Editing a nanobody against a DUF2188 protein

The starting design was a 126-residue nanobody modelled against a DUF2188 domain-containing protein from Pseudomonadota. Its CDR3 loop lay along a strand near the target's C-terminus, with CDR1 and CDR2 alongside. All structures and binding outcomes here were computed, and none is an experimental measurement.

Target sequence: MSKELPKDPENEGWVLGWGVVRNAPWSFIGIYQSEDEAKSAANNAGEGYLVHHGSHKPGTDDFVWTS

Starting nanobody: QVQLVESGGGLVQPGGSLRLSCAASGFTFDDDSFFAMGWFRQAPGQGLEAVAAIILRSGRTYYADSVKGRFTISRDNSKNTLYLQMNSLRAEDTAVYYCAASTPGSRDLTGGYDYWGQGTLVTVSS

In silico complex, binder last:
Amino acid sequence: MSKELPKDPENEGWVLGWGVVRNAPWSFIGIYQSEDEAKSAANNAGEGYLVHHGSHKPGTDDFVWTS
Amino acid sequence: QVQLVESGGGLVQPGGSLRLSCAASGFTFDDDSFFAMGWFRQAPGQGLEAVAAIILRSGRTYYADSVKGRFTISRDNSKNTLYLQMNSLRAEDTAVYYCAASTPGSRDLTGGYDYWGQGTLVTVSS
């Protein structure tokens, strides 16, 4: 059975999780259920990739967070 | 020359409503110059607080917990204007309210803003 990310209760069609992104230029690698999985993916993706807990629209490269 | 000009502030009683406007010039909401726009506020002696934000392409919104259910961010692309509808106002909503725009380099809806208006004062008092 595949794991499912929680739905974002405030934004239909978005899911919550740990995203791996680079700001300049914008790049979205993926979204993960745990911070540790995301950190491993960020390390593999190379320089400039960071991990945030945030919201992602599946099928796009959209990901947003709050600080 | 990007400009953001807020208006609509004033004195209102607790429980009242007010609508803020932010007229934008130097870009259009649909020309991809900016990723998001937002409303921030600063009460006397306090730091700047993110109130609400909207992603310009998708219309997805963010609200601070303190304003959820009471405030609504929106925009009208034909007027190039951002709005904040504030209902059920409380004394703690008293602040200078700022309109801001974020460049595409940051997707932090509460902290990635580079362009700012001069602010409009909202006072909630009996």
């Amino acid at each position: 059975m595949s794991k499912e990310l929680p739905k974002d209760p405030e934004n239909e069609g978005w899911v919550l999780g740990w995203g791996v992104v680079r700001n300049a230029p914008w790049s979205f690698i993926g979204i993960y259920q745990s911070e540790d999985e995301a950190k491993s993916a960020a390390n593999n993706a190379g320089e400039g990739y960071l991990v945030h807990h945030g919201s992602h629209k599946p099928g796009t490269d959209d990901f947003v967070w709050t600080s | 020359q990007v400009q953001l000009v807020e208006s609509g502030g004033g004195l209102v009683q607790p429980g009242g409503s007010l609508r803020l406007s932010c007229a934008a010039s130097g870009f259009t909401f649909d020309d991809d110059s900016f990723f998001a726009m937002g409303w921030f506020r600063q009460a006397p002696g306090q730091g700047l607080e993110a109130v609400a934000a909207i992603i310009l392409r998708s219309g997805r919104t963010y609200y601070a917990d303190s304003v959820k259910g009471r405030f609504t961010i929106s925009r009208d692309n034909s007027k190039n204007t951002l709005y904040l509808q504030m209902n059920s106002l409380r004394a703690e909503d008293t602040a200078v309210y700022y309109c801001a725009a974020s460049t595409p380099g940051s997707r932090d809806l509460t902290g990635g803003y580079d362009y700012w208006g001069q602010g409009t004062l909202v006072t909630v008092s009996s």

Residues are numbered sequentially along each chain, without an antibody numbering scheme. The nanobody's Arg107 through Thr110 followed the target from Val64 to Ser67, and its Phe35 and Tyr62 touched the same stretch. Its Arg60 and Lys68 formed salt bridges with the target's Asp8 and Glu10, respectively.

The first variant was R107K/L109N. In the nanobody, Arg107 rested against the target's Trp26, Val64 and Trp65, Leu109 touched Val64, and both made backbone hydrogen bonds with the Trp65 backbone. Predicted affinity was far lower, and the starting design remained the current lead. The variant could not be placed reliably on the target. Losing leucine's nonpolar surface or arginine's broad charged tip may have hurt, but the effects could not be separated.

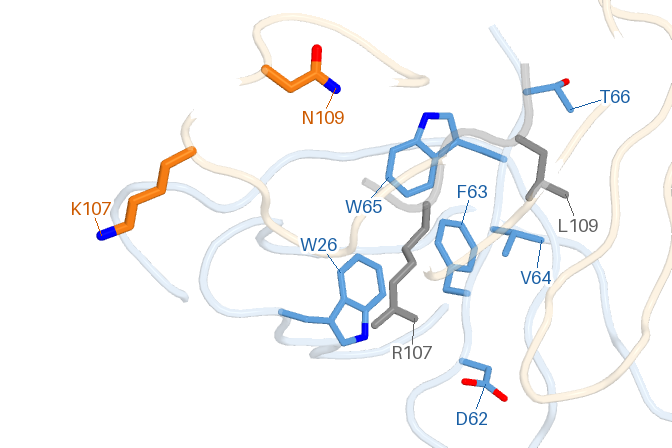
R107K/L109N laid onto the earlier pose near Trp26, Val64 and Trp65, with old side chains gray, new ones orange and target residues blue. These views use one predicted model apiece and draw its polar contacts as dashes; some don't hold up in repeat predictions, and the text doesn't count them.

F35Y added a hydroxyl to a CDR1 ring that touched the target's Val64. Predicted affinity increased, making this the current lead. Tyr35 kept the Val64 contact while touching and hydrogen bonding to the target's Asp62, which also gained a salt bridge with the nanobody's Arg107. The hydroxyl probably helped organize a small polar network around that carboxylate.

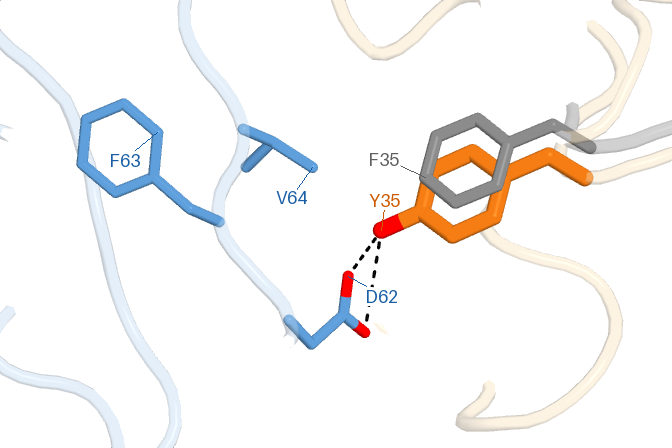
F35Y beside the target's Asp62, Phe63 and Val64.

D108I replaced a CDR3 aspartate that lay against the target's Trp65 and hydrogen bonded to Ser67, including its backbone. The result was a large predicted loss. No dependable binding arrangement emerged, plausibly because isoleucine's side chain cannot supply the hydrogen bonds that held the target's tail.

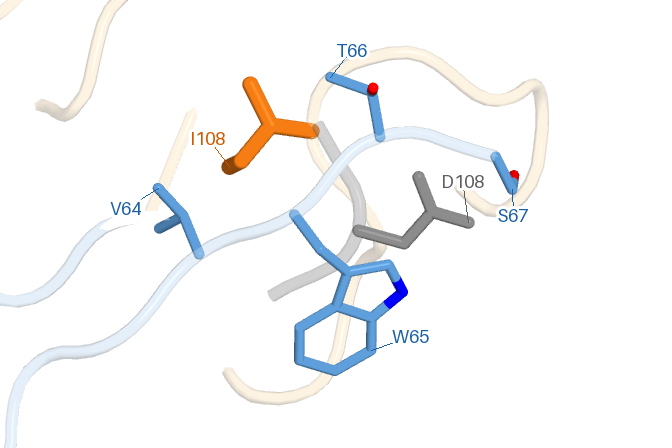
D108I laid onto the earlier pose, near the target's Trp65, Thr66 and Ser67.

L109F put an aromatic ring in place of the CDR3 leucine that touched the target's Val64 and paired with the Trp65 backbone. It scored far below the current lead. Phe109 kept both interactions and reached the target's Thr66, as did the nanobody's Asp108. The contacts did not explain the loss, though the larger ring may have fitted with strain.

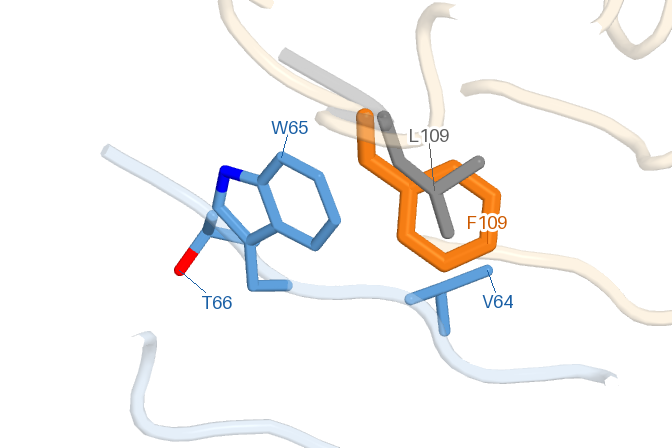
L109F with the target's Val64, Trp65 and Thr66.

In CDR2, R60Y changed an arginine that formed a salt bridge with the target's Asp8, hydrogen bonded to Ser55 and touched Asn11, Trp14 and Val64. Predicted affinity was higher, and the edit joined F35Y in the current lead. Tyr60 hydrogen bonded to Asp8 and nestled against Asn11, Trp14, Ser55 and Val64, while the nanobody's Ile55 gained contact with Val64. The ring apparently fitted this partly nonpolar patch well enough to outweigh the lost charge pair.

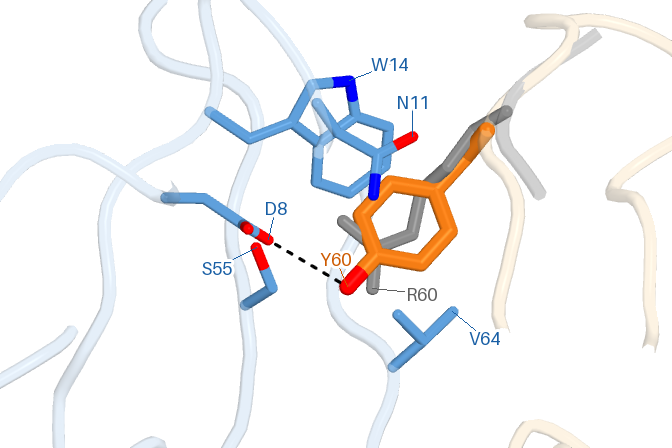
R60Y among the target's Asp8, Asn11, Trp14, Ser55 and Val64.

G105S gave a side chain to a CDR3 glycine that only grazed the target's Asn23. Predicted affinity was essentially unchanged, and the current lead stayed in place. Ser105 merely brushed Asn23 too, suggesting that it added little to the interface.

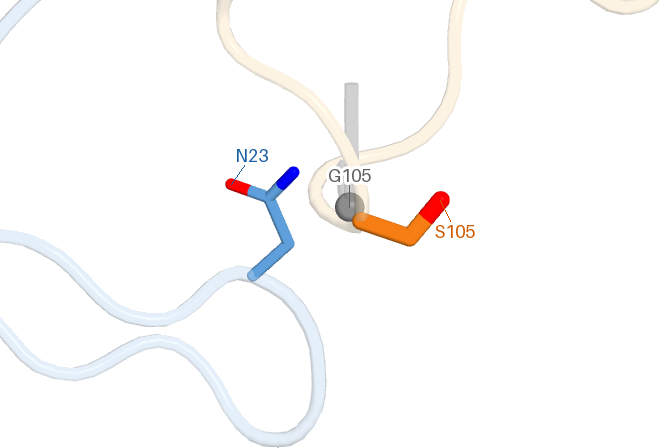
G105S near the target's Asn23.

R107T shortened the CDR3 arginine, which now touched the target's Trp26 and Trp65, formed a salt bridge with Asp62 and paired with the Trp65 backbone. Predicted affinity decreased sharply. Thr107 kept the backbone pairing, touched Trp26 and Val64 and added a hydrogen bond to Trp65, while nearby CDR3 residues gained contacts with the target's Ser67. However, the salt bridge vanished and the nanobody's Tyr35 let go of Asp62, which likely outweighed those additions.

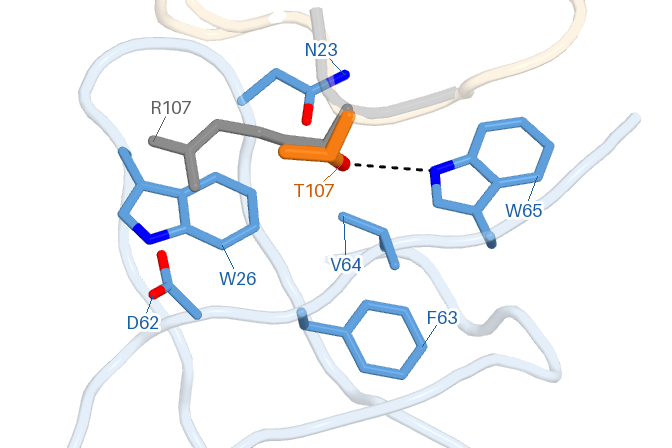
R107T with the target's Trp26, Asp62, Val64 and Trp65.

R107L offered a nonpolar replacement for the same arginine, the partner of the target's Trp26, Trp65 and Asp62. This variant scored far below the current lead. Leu107 touched both tryptophans and Val64 and preserved the backbone pairing, but neither it nor the nanobody's Tyr35 engaged Asp62. Hydrophobic contact seemed a poor substitute for that polar network.

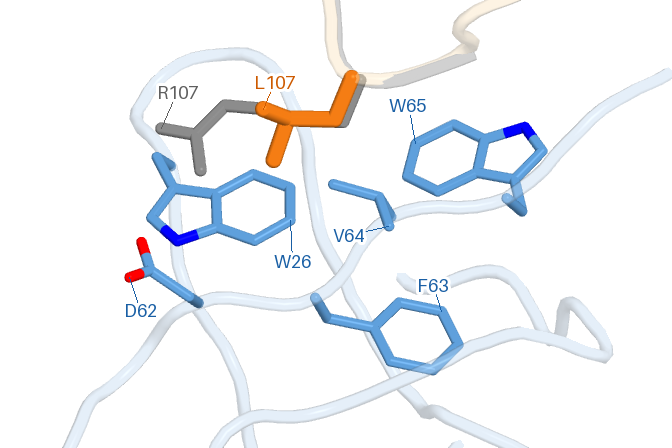
R107L beside the target's Trp26, Asp62, Val64 and Trp65.

Y60H placed a smaller ring where the CDR2 tyrosine hydrogen bonded to the target's Asp8 and touched Asn11, Trp14, Ser55 and Val64. Predicted affinity was lower. His60 retained those contacts and added hydrogen bonds to Asn11 and Ser55, so the contacts gave no clear explanation. Burying a more polar ring may have cost more than the new bonds repaid.

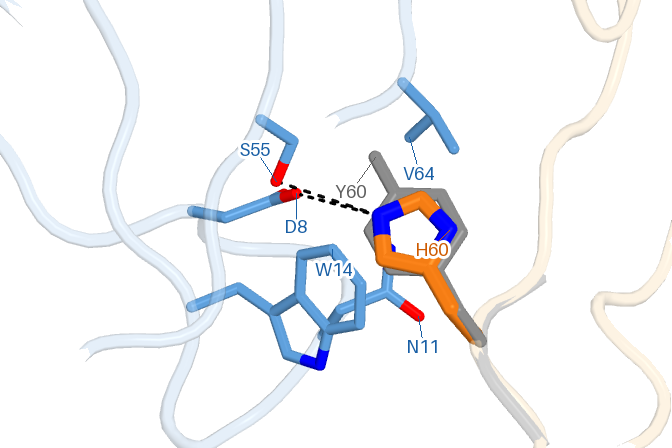
Y60H among the target's Asp8, Asn11, Trp14 and Ser55.

With R107I, a side chain branched close to the backbone replaced the arginine that spanned the target's Trp26, Trp65 and Asp62. A large predicted loss followed. Ile107 kept only the backbone pairing with Trp65. The nanobody's Ser106 picked up contact with Trp26, while Tyr35 kept its hydrogen bond to Asp62 but no longer packed against it. Isoleucine probably lacked both the reach and the charge for this site.

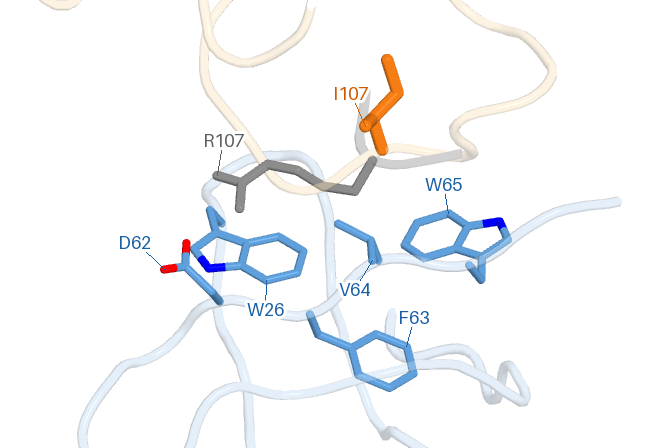
R107I near the target's Trp26, Asp62 and Trp65.

Y60L exchanged the CDR2 tyrosine, with its ring against the target's Trp14 and its hydrogen bond to Asp8, for leucine. Predicted affinity decreased. Leu60 still touched the target's Asn11, Trp14 and Val64 but lost Asp8 and Ser55. The nanobody's Thr110 gained a hydrogen bond to the target's Ser67, apparently too little to make up for those polar partners.

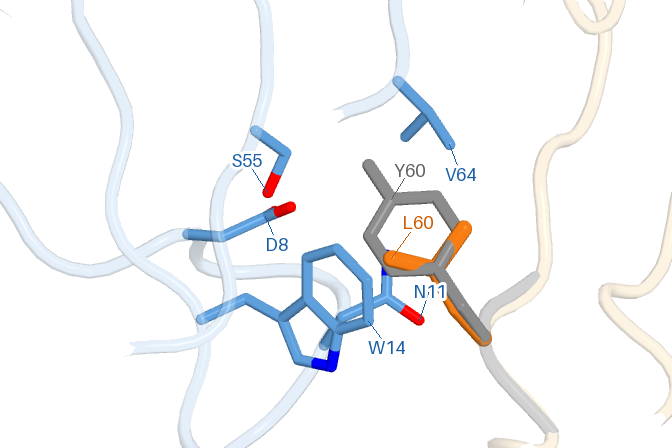
Y60L with the target's Asp8, Asn11, Trp14 and Val64.

G105S/S106N changed adjacent CDR3 residues: Gly105, which skimmed the target's Asn23, and Ser106, which had no lasting contact. The pair produced a predicted gain, and both edits entered the current lead. Ser105 lightly brushed the target's Asn23 and Ala24, and Asn106 did the same with Asn23 and Trp65. Because G105S alone had been neutral, S106N appeared to matter, either by itself or together with it. Such faint contacts explained little, though a change in the loop's preferred shape was possible.

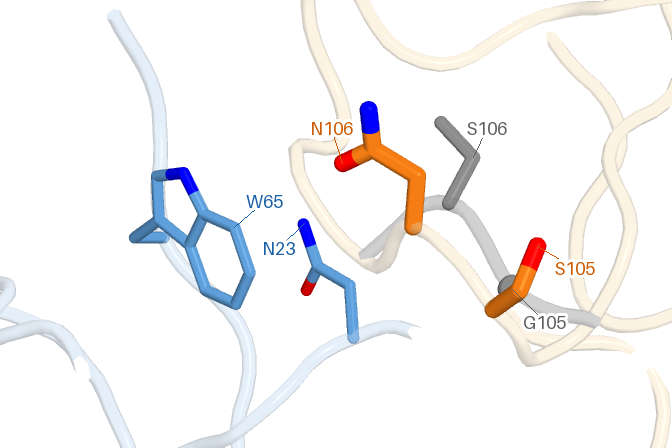
G105S/S106N beside the target's Asn23 and Trp65.

Back in CDR1, Y35L replaced the tyrosine that hydrogen bonded to the target's Asp62 and leaned on both Asp62 and Val64. Predicted affinity was far lower. Leu35 made no persistent contact, and the nanobody's Ile55 lost its contact with the target's Trp14, although Lys68 and Asp108 gained packing elsewhere. Leucine was probably too short to span the gap, and it had no hydroxyl for Asp62.

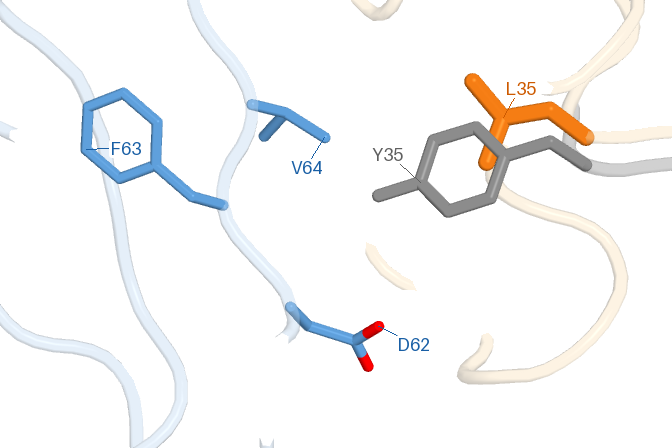
Y35L with the target's Asp62, Phe63 and Val64.

R107Y introduced an aromatic side chain where arginine met the target's Trp26 and Trp65 and paired its charge with Asp62. It scored far below the current lead. Tyr107 contacted both tryptophans and Val64 and kept the backbone pairing, but the salt bridge was gone and the nanobody's Tyr35 no longer packed against Asp62. Even a large side chain able to donate a hydrogen bond seemed unable to stand in for the charged one.

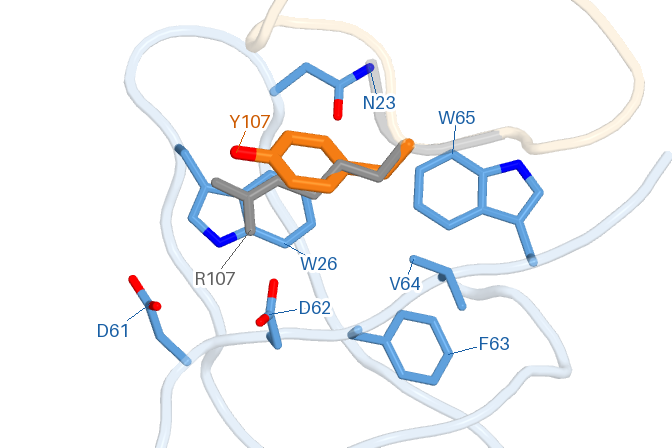
R107Y among the target's Trp26, Asp62, Val64 and Trp65.

Y62E put a negative charge in place of the CDR2 tyrosine resting on the target's Thr66. The outcome was a predicted loss. Glu62 still touched Thr66, but the nanobody's Lys68 lost its salt bridge to the target's Glu10, and Asp108 lost its hydrogen bond to the target's Ser67 backbone. An extra carboxylate may have been unwelcome near this acidic surface.

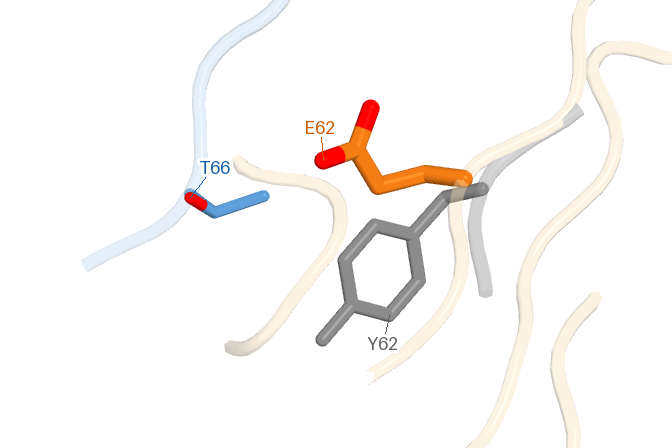
Y62E beside the target's Thr66.

Y60T swapped in a small polar residue for the CDR2 tyrosine that contacted the target's Asp8, Asn11, Trp14, Ser55 and Val64. It scored below the current lead. Thr60 reached only Asn11 and Trp14, and the nanobody's Ile55 lost contact with Val64, suggesting that threonine left the patch underfilled.

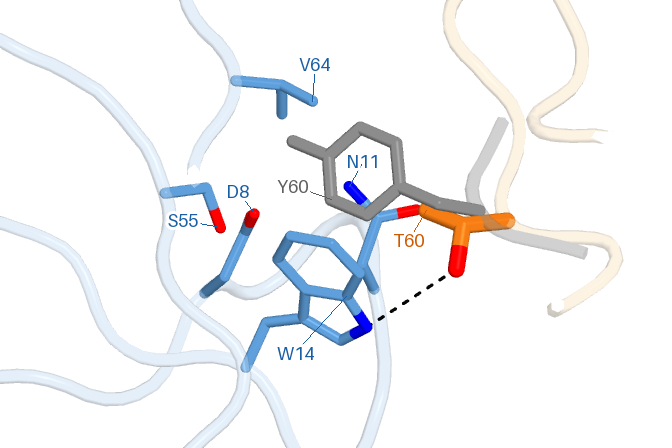
Y60T with the target's Asp8, Asn11, Trp14, Ser55 and Val64.

The best design overall carried F35Y/R60Y/G105S/S106N. Its predicted affinity was far higher than that of the starting design, and its interface was modelled with confidence.

Final nanobody: QVQLVESGGGLVQPGGSLRLSCAASGFTFDDDSFYAMGWFRQAPGQGLEAVAAIILRSGYTYYADSVKGRFTISRDNSKNTLYLQMNSLRAEDTAVYYCAASTPSNRDLTGGYDYWGQGTLVTVSS

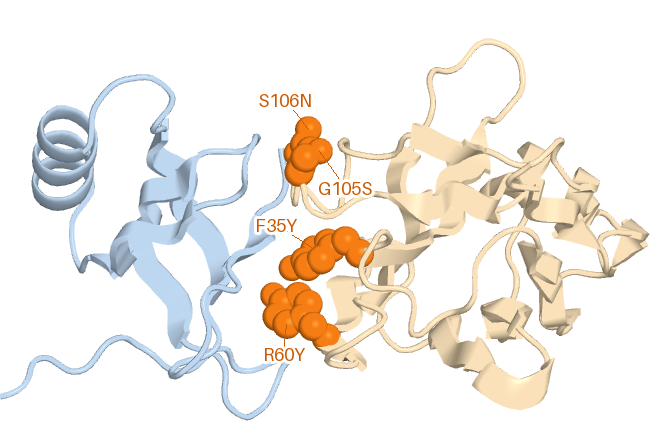
The final complex, with the target pale blue, the nanobody pale orange and the side chains that differ from the start as orange spheres.

The predictions favored a nanobody whose CDR3 paired with the backbone of the target's Trp65, using arginine at 107 to reach Trp26 and Asp62, aspartate at 108 to hold Ser67, and leucine at 109 to cover Val64. They also favored tyrosines that combined ring packing with a hydrogen bond to an aspartate: Tyr35 for the target's Val64 and Asp62, and Tyr60 for its Trp14 patch and Asp8. Around this core, the nanobody's Tyr62 was preferred to glutamate, and Ser105 with Asn106 helped as a pair. Its Ile55, Thr61, Lys68 and Thr110 also made contacts but were never varied.

The edits to avoid, by these predictions, were uncharged replacements at 107, leucine at 35, smaller side chains at 60, a negative charge at 62, isoleucine at 108 and phenylalanine at 109. Extra contacts alone did not ensure a predicted gain. The models favored side chains that covered this target's nonpolar patches while also reaching the acidic residues beside them.